Side-chain swaps in an antibody against biotin carboxyl carrier protein

The target is the biotin carboxyl carrier protein of acetyl-CoA carboxylase from Actinomycetota: MSTMNAQLPGVFYRRPSPEQDPFIEEGGTVEPGQLVALIEVMKTFNEVKADRSGTISKFLLNEGDEVEAGQGIVEVDEA

The starting binder is an antibody Fv: VH: QVQLQESGPGLVAPSQSLSITCTVSGFSFTSYYDNWVRQPPGKGLEWLGMIDYDGDTYYNSALKSRLSISKDNSKSQVFLKMNSLHTDDTARYYCARSDLFRIAYWGQGTTVTVSS VL: DIVLTQSPASLSASVGETVTITCRASGNIGSFLAWYQQKQGKSPQLLVYYASKLADGVPSRFSGSGSGTQYSLKINSLQPDDFGSYYCQHSLSALYTFGGGTKLEIK

Predicted complex (target, then binder):
Amino acid sequence: MSTMNAQLPGVFYRRPSPEQDPFIEEGGTVEPGQLVALIEVMKTFNEVKADRSGTISKFLLNEGDEVEAGQGIVEVDEA
Amino acid sequence: QVQLQESGPGLVAPSQSLSITCTVSGFSFTSYYDNWVRQPPGKGLEWLGMIDYDGDTYYNSALKSRLSISKDNSKSQVFLKMNSLHTDDTARYYCARSDLFRIAYWGQGTTVTVSS
Amino acid sequence: DIVLTQSPASLSASVGETVTITCRASGNIGSFLAWYQQKQGKSPQLLVYYASKLADGVPSRFSGSGSGTQYSLKINSLQPDDFGSYYCQHSLSALYTFGGGTKLEIK
């Protein structure tokens, strides 16, 4: 069980729009390089990609929440 | 469903100002932007600018000095103003709503002709 | 500013053929690229977003691909209703840019 942290401050998004499914669901499996979330920094989007393999156990932020650099964003059950 | 409808003057003389109103209907979602895009006859799409939910505006750098985008959330309206019109500003003007990746909702557009 | 270069500028093809349209970005846009179809006299309609995700209701014969600076829209089994203009557009930042467009004509 480990936490992925934001590398940038900004606005957090789990999905491409309110009408669309999240990039990955809680309980979904991830591989390194897989898109997990976005962080918007000064109206420029930055991809948040998994850096480890495992299962997403919990997202720690909601859509549109502000995030700080180093803040935890998702908990992963590592494989 | 989100629907957008533009209302504009049709014919405008050179050197005058253009004002177009976009009326948005349906549920509004957070984290979206309202855009203005134009298309001269027989030509491609040109992004003019946008206004976000908080009222911050962003403009095409080539047109920035002549453009003003504003909104009235209580009336669900977005406004485009363009000053100092030229004949090459003749185009179909669209309002369109985008989210993080894409411009998902387009109005039908309104044609503005700039002619003496 | 990011410049999007589409090619070809125009294309003629027969019903049933497969066609590919390309969009080249002047800098890395991180898959923040969308494709639009515009039929004569109509508003643009979203086909693809985030480089490869199909918009709701778009037939699966449309597909997008690419990353970084190189992107493609592929149309399999071209139908008569597919003629019109196609535009790419980046959404990496609040300063959107459209490609110059590709006019697809059915032979």

Binder residues are marked HC for heavy chain or LC for light chain, with sequential numbering along each. All structures and binding effects here are computed, and none is measured.

The site spans strands and loops of the target. HC Leu100 and Phe101, in CDR-H3, and LC Phe32 cover a largely hydrophobic patch formed by target Tyr13, Pro16, Phe23, Leu38 and Phe45. CDR-L3 makes backbone hydrogen bonds with target Lys43 and Phe45. HC Asp52 forms a salt bridge with the same lysine, and LC Tyr50 hydrogen-bonds to target Glu47.

The mutant with HC phenylalanine 101 to leucine and LC serine 93 to threonine is predicted to gain a great deal of affinity over the starting design. The phenylalanine touches target Pro16, Phe23 and Leu38, whereas the smaller leucine keeps only Pro16. At LC 93, threonine adds a methyl group and rests against target Thr44 as serine does. These contacts do not explain the gain, and neither swap can take the credit alone. Both are carried forward as the running best.

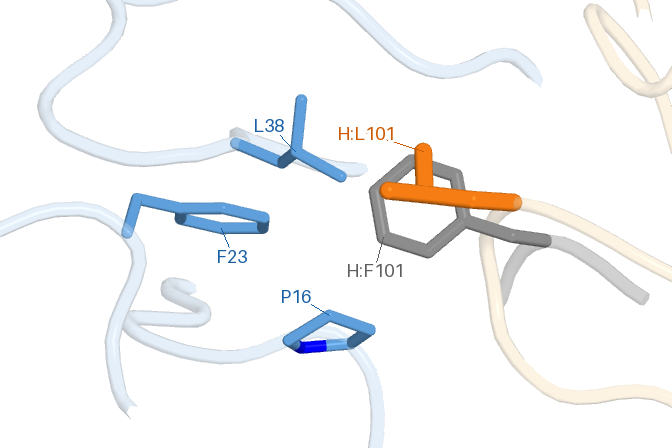
HC phenylalanine 101 to leucine beside target Pro16, Phe23 and Leu38, with the old side chain gray, the new one orange and the target blue. In every panel, a dashed line is a polar contact in that particular model; only those that persist from model to model count as bonds in the text.

If the running best receives HC serine 28 to alanine and HC tyrosine 33 to leucine, it is expected to bind less strongly. The alanine gains only a glancing contact with target Glu19, and the leucine loses the tyrosine's faint contact with Phe45. Elsewhere, new contacts form with target Pro18 and Glu19, but HC Leu101 leaves Pro16, and target Lys43 loses both its salt bridge and its backbone hydrogen bond. This suggests a shift in how the antibody sits. Neither swap is kept.

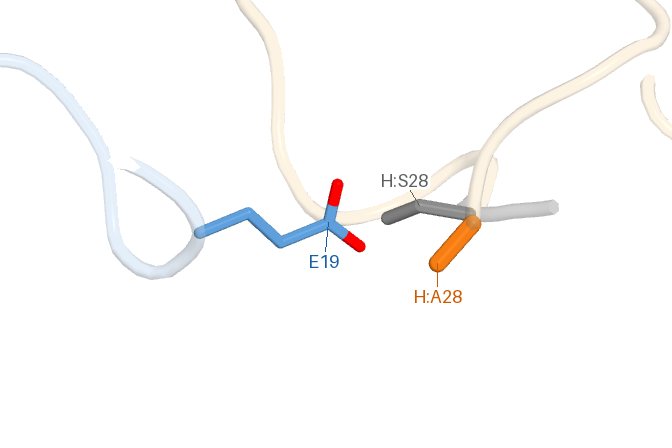
HC serine 28 to alanine, with target Glu19.

Swapping HC aspartate 52 to glutamine and HC aspartate 99 to isoleucine leaves the predicted hold on the target far looser. In the running best, the first aspartate pairs with target Lys43 and the second lies against Pro16 and Ser17. The mutant cannot be placed reliably on the target, so its contacts are unknown, though losing the charge that pairs with Lys43 may contribute. Both aspartates stay.

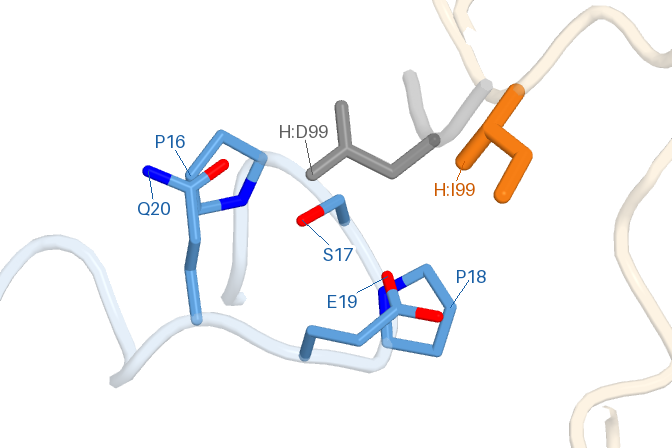
HC aspartate 99 to isoleucine, with target Pro16 through Gln20.

HC tyrosine 58 to histidine, together with LC phenylalanine 32 to glutamate, renders the modelled binder far less potent at binding. The tyrosine lies against target Lys43, and the phenylalanine covers Leu38, Phe45 and Glu47. No dependable complex emerges for the mutant. A carboxylate would plausibly be ill suited beside two hydrophobic residues and another acid, but the histidine may share the blame. The pair is dropped.

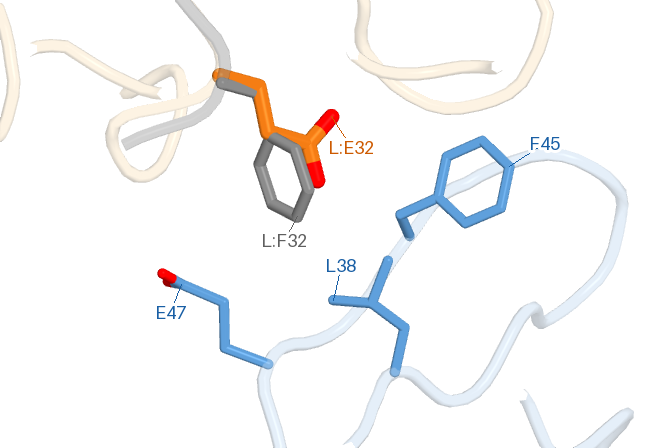
LC phenylalanine 32 to glutamate, laid onto the earlier pose, with target Leu38, Phe45 and Glu47.

Combining HC aspartate 52 to phenylalanine with LC tyrosine 50 to arginine seems to diminish predicted affinity. The phenylalanine lies against target Lys43, whose salt bridge passes to HC Asp54. The arginine keeps the tyrosine's contact with target Leu35 but, despite its positive charge, does not engage Glu47, which hydrogen-bonds to LC Ser31 instead. These substitute contacts apparently fall short of the originals, and the running best stands.

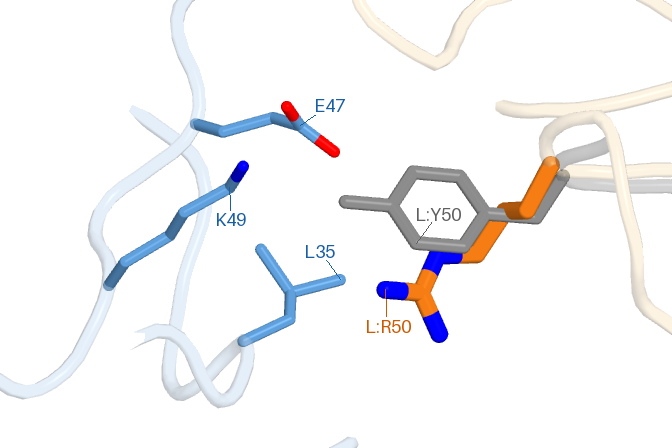
LC tyrosine 50 to arginine, with target Leu35, Glu47 and Lys49.

For HC tyrosine 58 to phenylalanine, computed binding persists about unchanged. Either ring rests against target Lys43, whose long methylene chain suits an aromatic face. The hydroxyl therefore seems to add little in this design. The swap is not adopted.

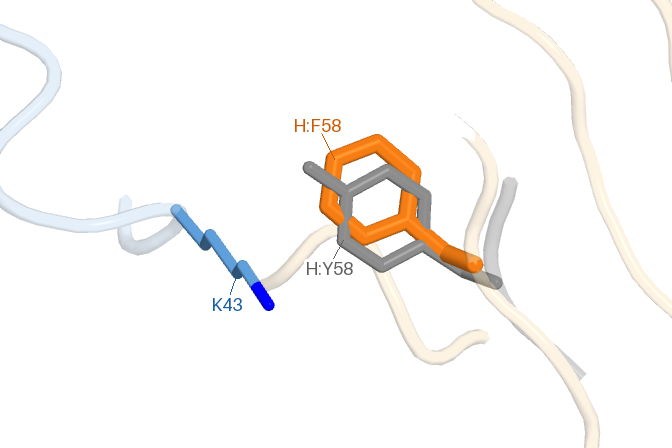
HC tyrosine 58 to phenylalanine, with target Lys43.

The mutant with HC tyrosine 33 to glutamate and HC leucine 100 to glutamine is predicted to keep roughly the affinity of the running best. The glutamate trades a marginal contact with target Phe45 for one with Lys43. The glutamine retains the leucine's contacts with target Tyr13, Pro16 and Phe45, exchanges Leu38 for Ser17, and hydrogen-bonds to the backbone of Arg15 and Pro16. Nearby, HC Leu101 reaches target Phe45, while HC Arg102 loses a hydrogen bond to Gln20. New polar bonds may offset the lost packing, but neither swap is tested alone, and neither is kept.

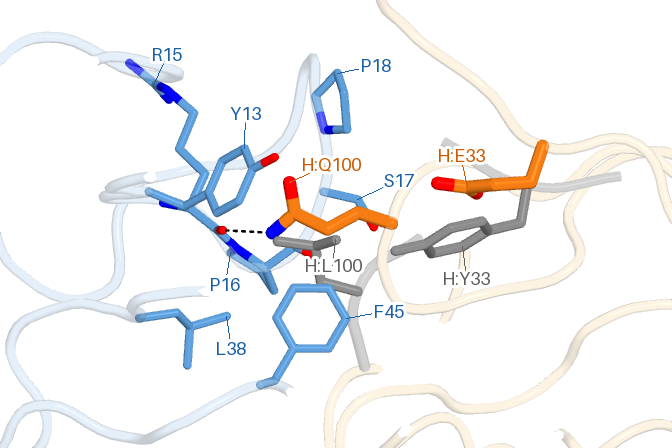
HC leucine 100 to glutamine and tyrosine 33 to glutamate, with target residues including Tyr13, Arg15, Pro16 and Phe45.

If the swap is HC leucine 100 to methionine, the binder is expected to bind less strongly. Methionine meets target Tyr13, Pro16, Leu38 and Phe45 just as leucine does, but the backbone hydrogen bond to Pro16 is lost. The longer, more flexible side chain may seat the loop differently. Leucine stays.

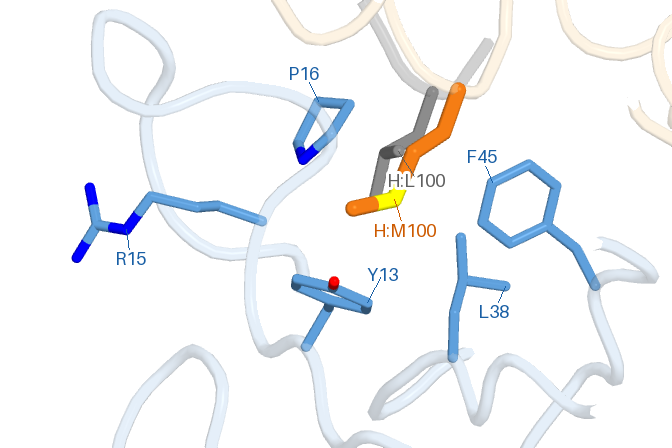
HC leucine 100 to methionine, with target Tyr13, Arg15, Pro16, Leu38 and Phe45.

Changing HC leucine 101 to tyrosine and LC tyrosine 50 to asparagine leaves the modelled hold far looser. Beforehand, the leucine touches target Pro16, while LC Tyr50 lies against Leu35 and Glu47 and hydrogen-bonds to the latter. The mutant's position on the target is too uncertain to assign contacts. Asparagine may be too short to replace the ring, and a return to aromatic bulk at HC 101 may also cost something. Both swaps are discarded.

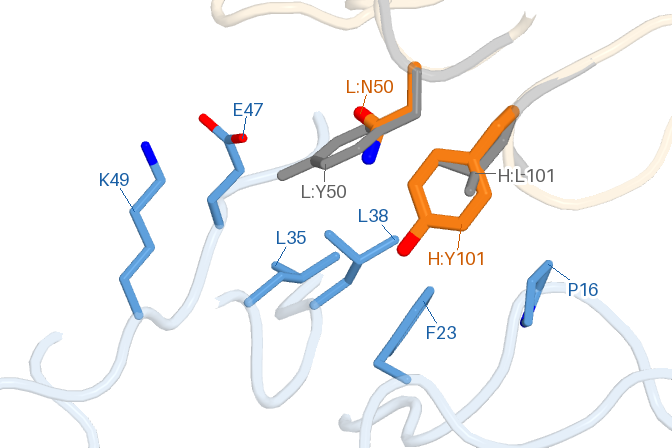
HC leucine 101 to tyrosine and LC tyrosine 50 to asparagine, laid onto the earlier pose, with target residues including Pro16, Leu35 and Glu47.

HC leucine 100 to isoleucine renders the binder less potent in predicted binding. Isoleucine preserves the packing against target Tyr13, Pro16, Leu38 and Phe45, and even the backbone hydrogen bond, so the contacts do not account for the loss. Taken with methionine, it suggests that side-chain shape matters here beyond hydrophobicity. Leucine again stays.

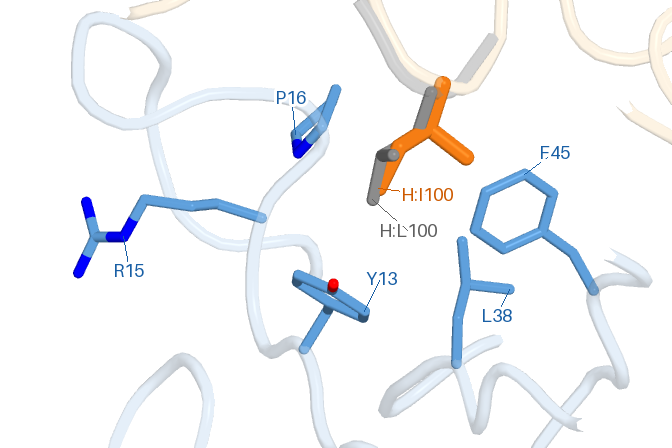
HC leucine 100 to isoleucine, with target Tyr13, Arg15, Pro16, Leu38 and Phe45.

HC serine 28 to proline seems to leave computed affinity essentially intact. Neither residue makes a lasting contact with the target, and this part of CDR-H1 apparently tolerates proline's restricted backbone. The running best is unchanged.

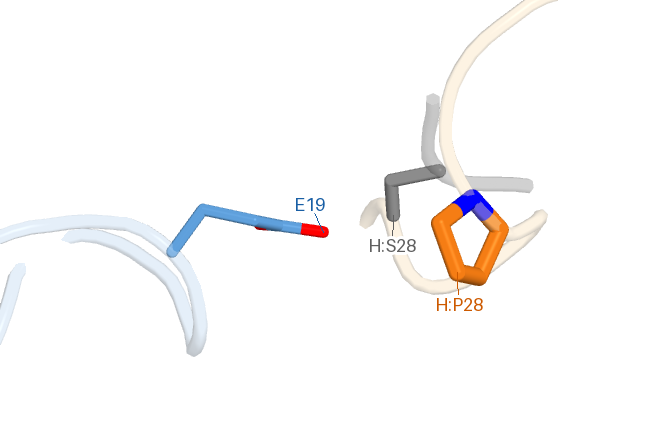
HC serine 28 to proline, with target Glu19.

For LC threonine 93 to isoleucine, predicted binding deteriorates. Threonine sits against target Thr44, whereas isoleucine only grazes Thr44 and Lys43. Both side chains branch at the beta carbon, so the added bulk or the missing hydroxyl is the likelier cause. Threonine is retained.

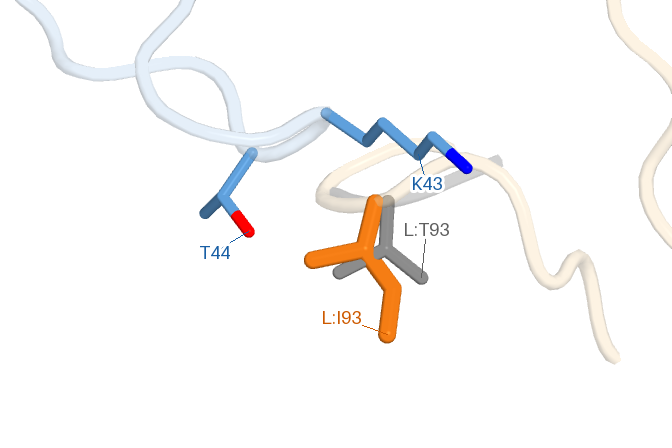
LC threonine 93 to isoleucine, with target Lys43 and Thr44.

The LC alanine 94 to isoleucine mutant is predicted to gain affinity. Alanine offers only a backbone hydrogen bond to target Lys43. Isoleucine keeps that bond and adds packing against Lys43 and Phe45, probably because it reaches nonpolar surface that a methyl group cannot. This mutant becomes the running best.

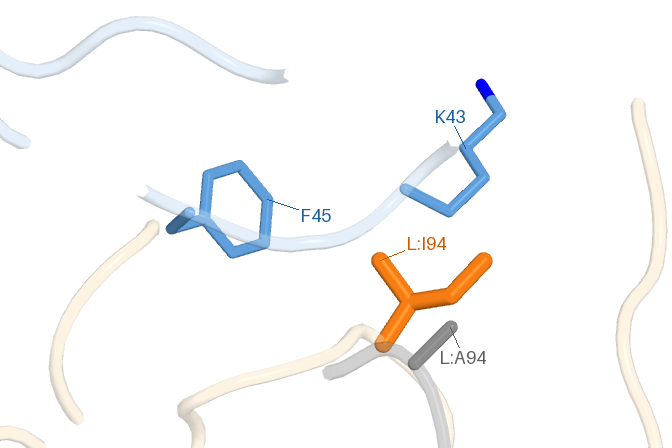
LC alanine 94 to isoleucine, with target Lys43 and Phe45.

If the new running best receives LC threonine 93 to glutamine, it is expected to bind less strongly. Both residues lie against target Thr44, so the contacts offer no clear reason. Since isoleucine also loses ground here, the position may prefer a compact side chain. The swap is set aside.

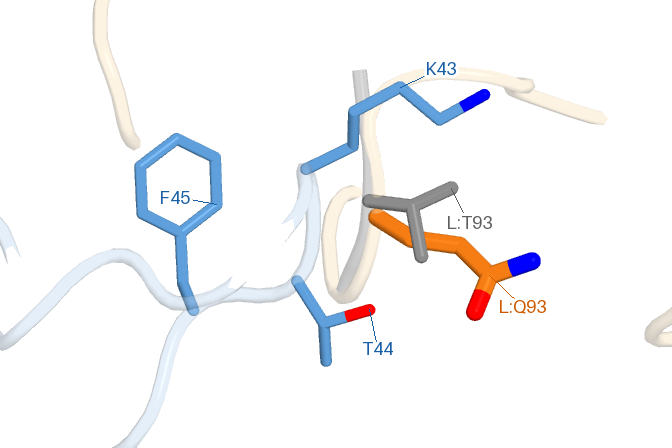
LC threonine 93 to glutamine, with target Lys43, Thr44 and Phe45.

Swapping HC serine 28 to histidine and LC leucine 92 to glutamine leaves the predicted hold about as it was. Histidine just brushes target Glu19, where serine has no stable contact. Glutamine gives up the leucine's packing against target Thr44, but keeps the backbone pairing with Phe45 and adds a side-chain hydrogen bond to that residue's backbone. The loss and gain may cancel, and neither swap is carried forward.

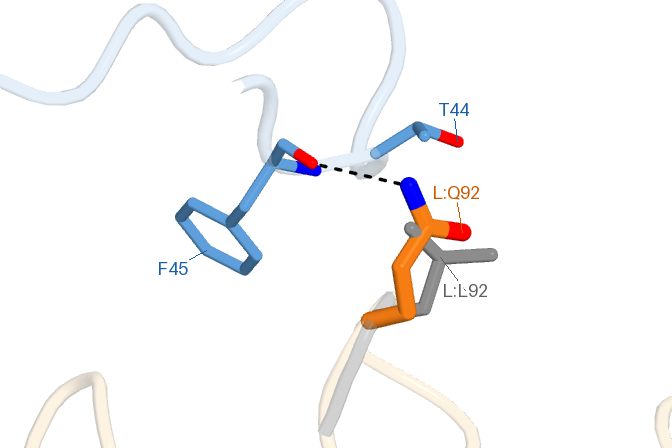
LC leucine 92 to glutamine, with target Thr44 and Phe45.

LC serine 31 to aspartate, with LC isoleucine 94 to methionine, renders the modelled binder less potent at binding. The serine only skims target Glu47; aspartate forms a salt bridge with Lys49 but brings a like charge close to Glu47. Methionine keeps the contact with target Phe45 while losing both the packing and the backbone hydrogen bond at Lys43. Either penalty could outweigh the gains, which include new HC contacts with target Pro18 and Glu19. The running best stands.

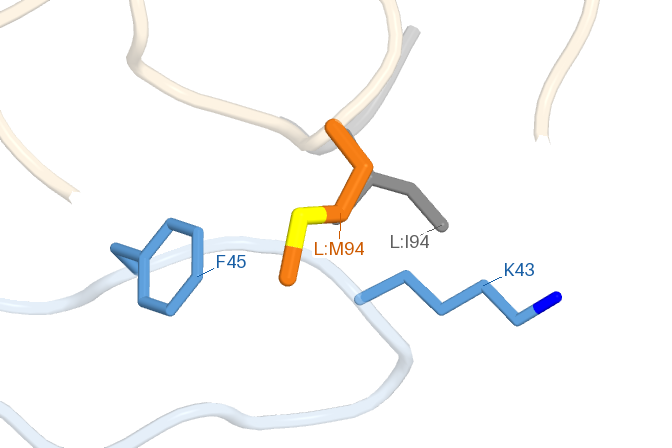
LC isoleucine 94 to methionine, with target Lys43 and Phe45.

Pairing HC threonine 30 to valine with HC tyrosine 33 to arginine seems to diminish predicted affinity sharply. Valine keeps the threonine's slight contact with target Pro18 but not with Glu19. Where the tyrosine grazes target Phe45, arginine forms a salt bridge with Glu40 and also approaches the positive Lys43. LC Ile94 meanwhile loses its packing against Phe45. Repulsion and disturbed packing plausibly outweigh the salt bridge, although the valine may contribute. Neither swap is kept.

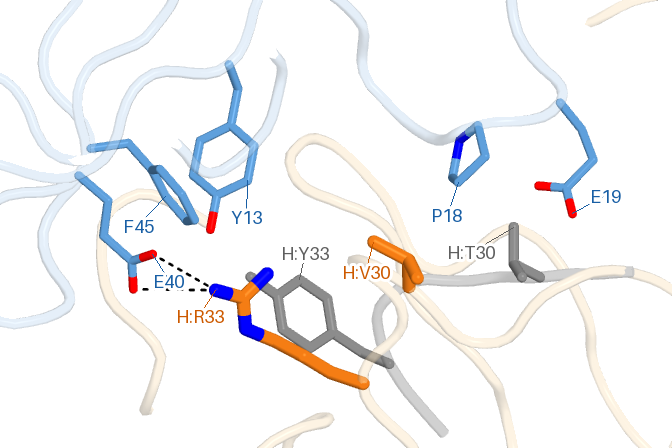
HC tyrosine 33 to arginine and threonine 30 to valine, with target Tyr13, Pro18, Glu19, Glu40 and Phe45.

The best design overall carries HC phenylalanine 101 to leucine, LC serine 93 to threonine and LC alanine 94 to isoleucine. It is predicted to bind far better than the start, with moderate confidence in the modelled interface. Its sequence is: VH: QVQLQESGPGLVAPSQSLSITCTVSGFSFTSYYDNWVRQPPGKGLEWLGMIDYDGDTYYNSALKSRLSISKDNSKSQVFLKMNSLHTDDTARYYCARSDLLRIAYWGQGTTVTVSS VL: DIVLTQSPASLSASVGETVTITCRASGNIGSFLAWYQQKQGKSPQLLVYYASKLADGVPSRFSGSGSGTQYSLKINSLQPDDFGSYYCQHSLTILYTFGGGTKLEIK

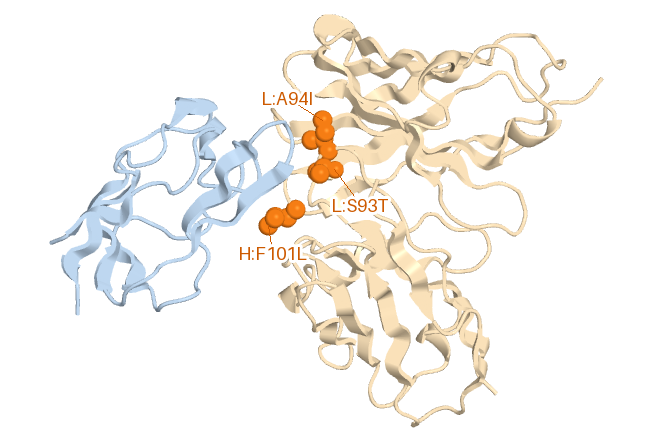
The final complex, with the target pale blue, the binder pale orange and the side chains that differ from the start as orange spheres.

The predictions favor a binder that covers target Tyr13, Pro16, Leu38 and Phe45 with well-fitted hydrophobic side chains: leucines at HC 100 and 101 and phenylalanine at LC 32. At HC 100, leucine is preferred to methionine or isoleucine, although glutamine is tolerated in one double mutant. Along target Lys43 to Phe45, they favor intact backbone hydrogen bonds from LC 92 and 94, a compact threonine at LC 93 and isoleucine at LC 94.

Around this core, the favored design offers target Lys43 an aspartate at HC 52 and a tyrosine at HC 58, where phenylalanine also serves, and offers Glu47 a tyrosine at LC 50. Support for HC 52, 99 and 101 and for LC 32 and 50 comes only from paired swaps, while HC 28 appears permissive. The predictions argue against trading the LC aromatic rings for polar residues, and against placing like charges beside target Lys43 or Glu47, even when a new salt bridge comes with them.